# Reading a nanobody interface on a universal stress protein

We begin with a nanobody that rests its three binding loops, and part of its framework, against a universal stress protein from a Chloroflexota bacterium.

Here is the starting nanobody: QVQLVETGGGLVQAGGSLRLSCAASGNISRLKLMGWFRQAPGKQRELVAAIHKRGFMVYADSVKGRFTISRDNTKGSVYLQMNSLKPEDTAVYYCAAAKEFLSPDEFDYWGRGTQVTVSS

And here is the target: MFKRILVCLDGSSLAEQILPYVTEQAKQFNSKVVLLQVITRSDAIIASMTATGDPLMMSSQVSFEKIESESEETKAYLSRIAKQMEDAGLDVEHVAIFDPLPGPAIVDHASENKVDLIAIATHGRSGLRRAISGSVADHVIRESHLPILLIRPRE

Every verdict on binding comes from a predicted interface, so structures and outcomes alike are computed, not measured. Numbering runs sequentially along each chain, and residues belong to the nanobody unless I assign them to the target.

In CDR3, F101 lies against target I67 and F98, and E106 forms a salt bridge with target K75. R54 in CDR2 pairs with target D99 and D108, while K32 in CDR1 pairs with target E112. Framework residues L47 and A60 meet target F64. This design is our first incumbent, the running best on which each candidate is built and against which it is judged.

## 1. L102S

L102S leaves the ranking about where it was. Serine keeps this CDR3 position's backbone hydrogen bond to target S71 and adds a bond to the backbone of target A96, while A60 loses target F64. The leucine side chain seems dispensable here, but with no gain, the incumbent stays.

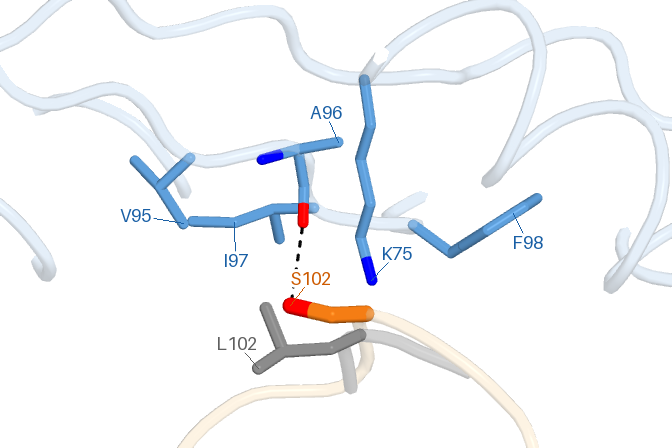
L102S, with the old side chain in gray, the new one in orange, and target K75 and V95 through F98 in blue. Here and below, any dashes link polar atoms that lie close in one sampled model; the discussion ignores those that don't recur across predictions.

## 2. M57L

M57L ranks higher and becomes the incumbent. The backbone hydrogen bond from this CDR2 position to target S48 disappears, and leucine only grazes target V62. The pose shifts, and R30 gives up its bond to the backbone of target E112. These contacts don't explain the gain, which may come from the new seating as a whole.

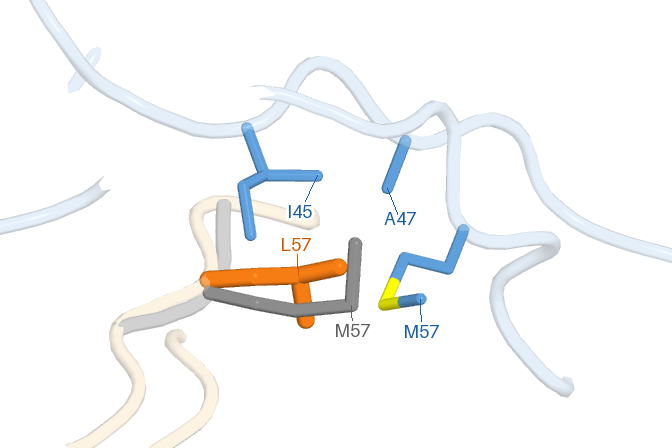
M57L near target I45, A47 and M57, with the old binder overlaid on the new pose.

## 3. F101Q

With F101Q, predicted affinity is far lower. The incumbent's phenylalanine sits against target I67 and F98 and pairs its backbone with the latter. The candidate cannot be placed reliably, so we can only infer that polar glutamine is a poor stand-in for the ring in this arrangement.

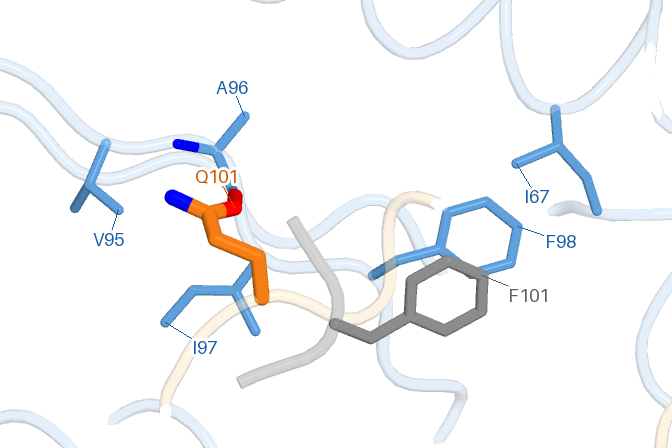
F101Q beside target I67 and V95 through F98.

## 4. L102G

L102G is predicted to be harmful. The backbone bond to target S71 survives, but the nanobody moves: P104 gains target F64, A60 loses it, and R54 leaves target P100. Since serine is tolerated here, glycine's extra flexibility is a likelier cause than the loss of leucine's bulk.

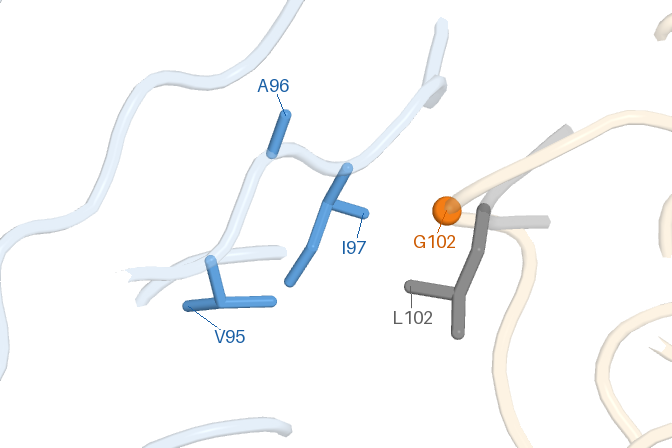
L102G alongside target V95, A96 and I97.

## 5. E100I

E100I ranks far lower. The CDR3 glutamate lies on target I97, close to the like charge of target E112. Isoleucine removes that repulsion but hardly reaches target I97, and the contacts of R54 with target P100 and A60 with target F64 go too. Despite a couple of gains elsewhere, the lost packing apparently outweighs the electrostatic relief.

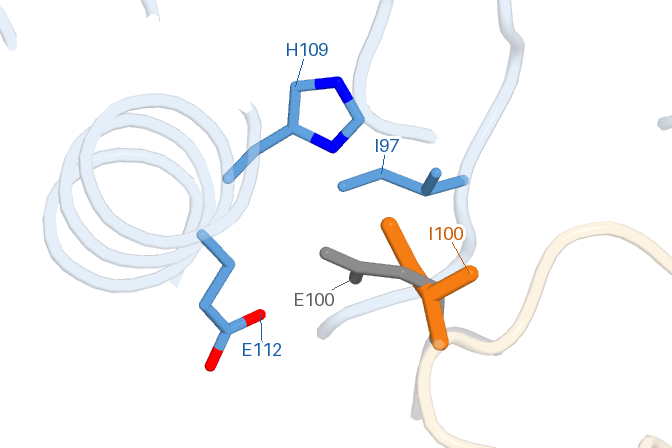
E100I with target I97, H109 and E112.

## 6. R54L

R54L lowers predicted affinity. Leucine still lies against target P100 and L101, but cannot make arginine's salt bridges to target D99 and D108. The pose adjusts, with K32 switching from target E112 to target D99 and K99 taking over its former partner. Those new pairs evidently fall short of one arginine engaging two acids.

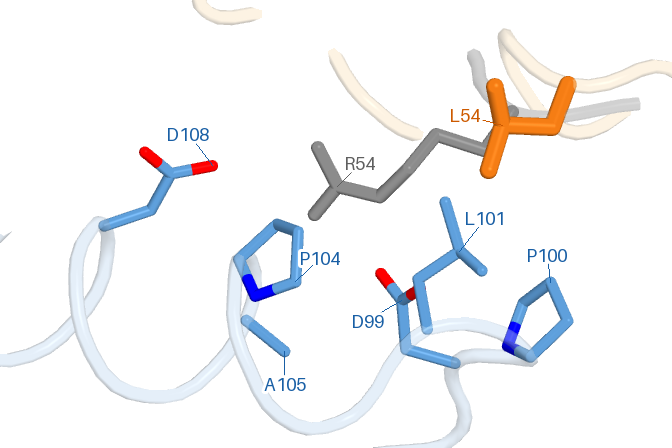
R54L among target D99, P100, L101 and D108.

## 7. R30V/F56E/Y59H

The combination R30V/F56E/Y59H ranks far lower. In the incumbent, R30 forms a salt bridge with target E112, F56 contacts target R41, F98 and P100, and Y59 brushes target V62 and F64. The candidate has no dependable pose. Losing a charge pair while putting an acid beside nonpolar residues could be costly, but we cannot single out one substitution.

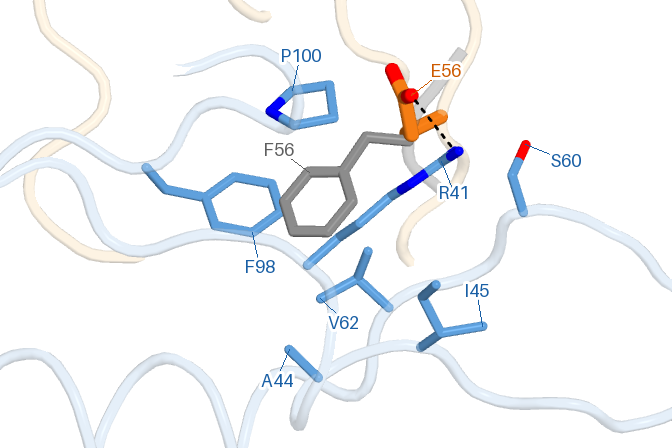
F56E with surrounding target residues including R41, I45, F98 and P100.

## 8. H52Y

H52Y is predicted to be very harmful. This CDR2 histidine hydrogen-bonds to target D99 and fits against both it and target P100. With tyrosine, no convincing placement emerges. The larger ring probably cannot fit the same space while preserving that bond.

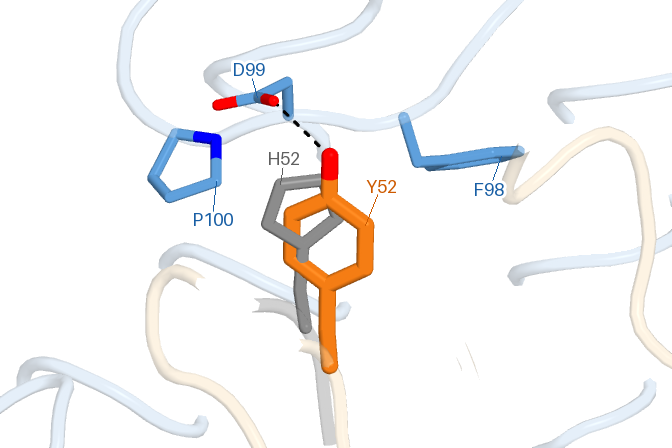
H52Y next to target F98, D99 and P100.

## 9. G55I

For G55I, predicted affinity is much lower. Glycine has no consistent target contact to lose, yet the candidate's pose becomes uncertain. Perhaps CDR2 needs a backbone shape that glycine adopts easily, or perhaps a branched side chain has no room.

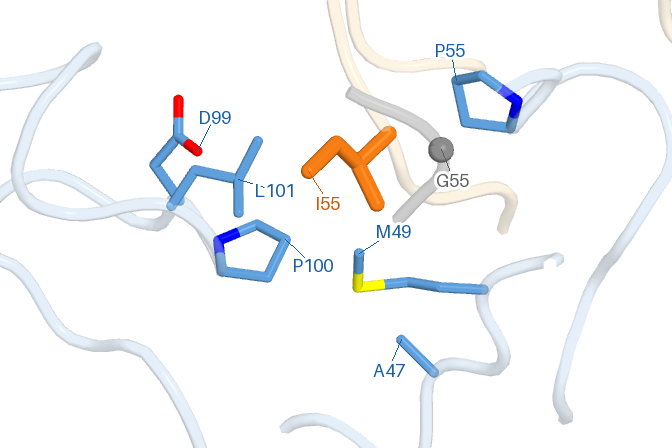
G55I in the neighborhood of target A47, M49 and D99 through L101.

## 10. R54N

R54N ranks lower. Asparagine loses both salt bridges and only skims target D99, P100 and L101. Again the pose shifts and K32 turns toward target D99. A nonpolar and a neutral polar replacement both fall short, which suggests that this site rewards arginine's positive charge and reach.

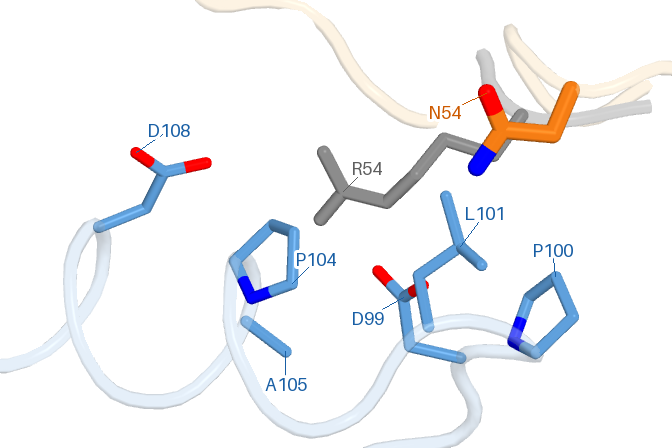
R54N among target D99, P100, L101 and D108.

## 11. D105S

D105S is predicted to be helpful, and it joins M57L in the incumbent. The CDR3 aspartate sits near another acid, target E68, whereas serine hydrogen-bonds to that same residue. The likely explanation is simple: a repulsion becomes an attraction.

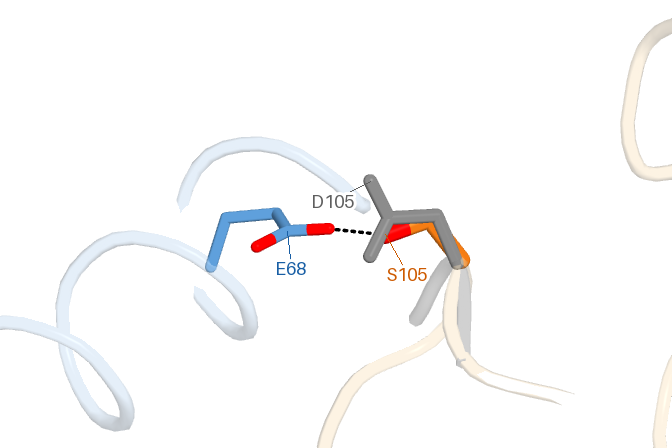
D105S opposite target E68.

## 12. L102G

On the updated incumbent, L102G again ranks lower. Its backbone still bonds to target S71, but over in CDR2, H52 loses its hydrogen bond to target D99. A looser CDR3 may unsettle contacts well beyond the substitution itself.

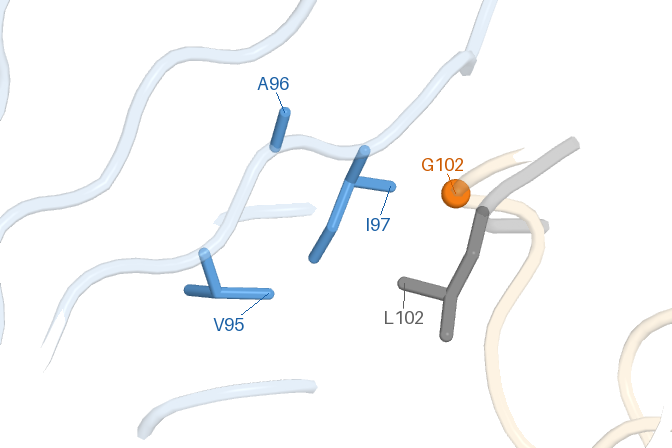
L102G beside target V95, A96 and I97.

## 13. S103T

S103T brings predicted affinity down. Serine lightly touches target E68 and S71, while threonine presses against target E68. Meanwhile, L102 loses its backbone bond to target S71, and framework K64 parts from target Q61. The added methyl group may nudge CDR3 out of register with the target helix.

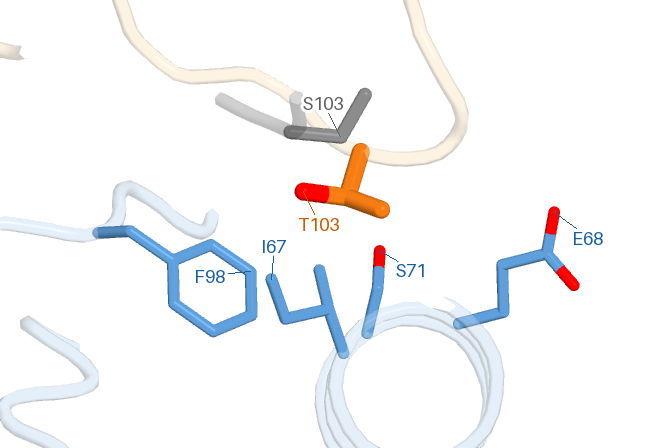
S103T with target I67, E68, S71 and F98.

## 14. L57F/E100R/E106D

Together, L57F/E100R/E106D rank far lower. They alter a glancing contact with target V62, the packing on target I97 and the salt bridge to target K75, respectively, and no trustworthy pose results. Position 100 has already proved sensitive, and a shorter acid at 106 might miss its lysine, but the effects cannot be separated.

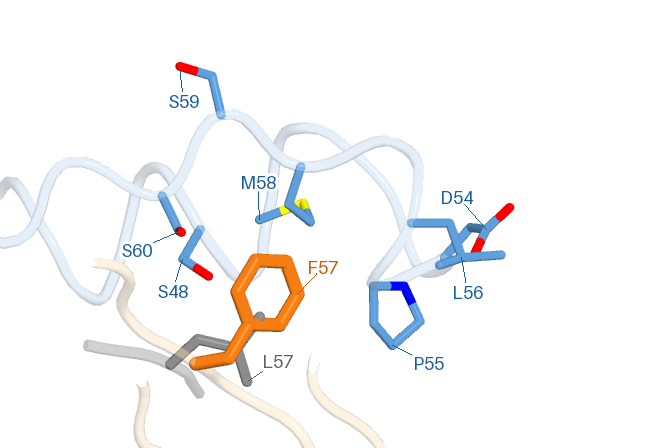
L57F near target S48, P55, L56, S59 and S60.

## 15. F101Q

Made alongside S105, F101Q still ranks far lower. This time we have a pose to inspect: glutamine touches target F98 but loses the backbone pairing with it, along with the contact to target I67. The nanobody shifts, forming hydrogen bonds from Y59 to target V62, D61 to target S63 and E100 to target H109. In this candidate, those gains seem insufficient to replace phenylalanine's hold.

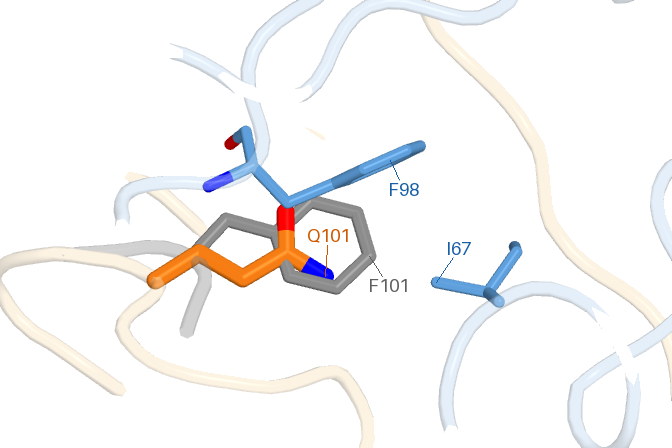
F101Q with target I67 and F98.

## 16. L57E

L57E is predicted to be harmful. Leucine's faint contact with target V62 gives way to glutamate lying against target S60. Closer contact need not be favorable: partly burying a charge with no opposite charge to meet it may cost more than the packing returns.

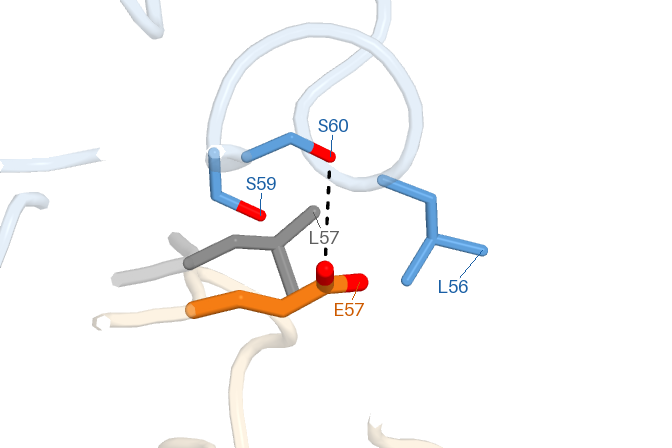
L57E beside target L56, S59 and S60.

## 17. F56A/F101Q/F107M

F56A/F101Q/F107M ranks higher, and all three substitutions enter the incumbent. Alanine at 56 keeps target F98 and P100 while releasing target I45 and D99. Position 101 moves from target I67 and F98 to target V95. Position 107 makes no lasting contact before or after.

The pose shifts, bringing L33 and H52 onto target F98 and pairing the backbone of L57 with target V62. In exchange, A60 loses target F64, L102 its bond to target S71, and P104 target I67. F101Q alone ranks far lower twice, so its effect depends on its company. One or both companions may allow a different seating, but no candidate isolates which.

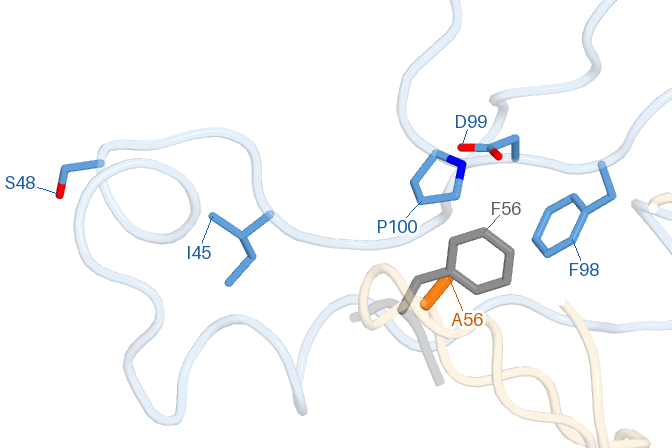
F56A with target I45, S48, F98, D99 and P100.

## 18. K99S/L102G/S103T

With K99S/L102G/S103T, predicted affinity is lower, and the incumbent stays. L102 now nestles against target F64 and F98, and glycine trades that packing for a backbone bond to the latter. S99 brushes target E112 and T103 meets target S71, while framework D61 loses its bonds to target S63 and E65. The result agrees with the earlier single substitutions at 102 and 103, though their shares in this pose are unknown.

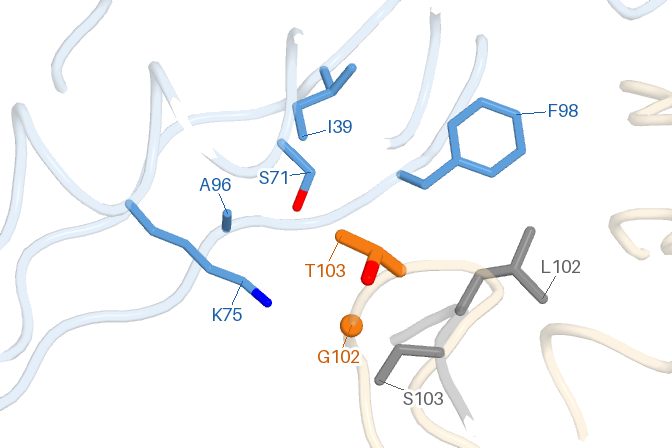
L102G and S103T near target S71, K75, A96 and F98, with the old binder overlaid on the new pose.

## The resulting design

The best design overall is candidate 17, which carries F56A/M57L/F101Q/D105S/F107M. It ranks far higher than the start, and its interface is predicted with confidence.

Its sequence is: QVQLVETGGGLVQAGGSLRLSCAASGNISRLKLMGWFRQAPGKQRELVAAIHKRGALVYADSVKGRFTISRDNTKGSVYLQMNSLKPEDTAVYYCAAAKEQLSPSEMDYWGRGTQVTVSS

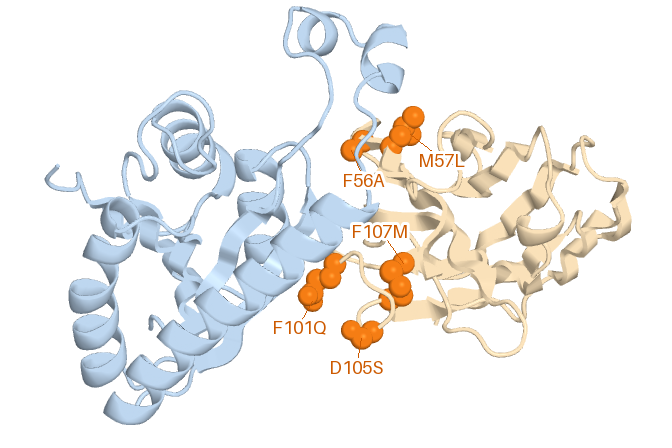
The whole final complex, with the target in pale blue, the binder in pale orange and side chains that differ from the start as orange spheres.

So what does this target want? The predictions favor a binder that covers the nonpolar surface around target F64 and F98, here with L33, L47, V58 and L102. Backbone hydrogen bonds frame that packing, from L57 and Y59 to the stretch around target V62, and from E100 to target F98.

Around that center, they favor complementary polar side chains: arginine at 54 for target D99 and D108, histidine at 52 for target D99, and neutral serine over aspartate at 105. K32 and E106 supply modelled salt bridges to target E112 and K75, though neither is tested alone. Leucine is the preferred residue among those tried at 57, and glutamate is preferred at 100 despite its acidic neighbor.

The predictions argue against tyrosine at 52, neutral replacements at 54, a bulky branch at 55, an acid at 57, glycine at 102 and threonine at 103. At 101, they favor phenylalanine over glutamine when that is the only change, and accept glutamine together with A56 and M107, where the nanobody sits differently.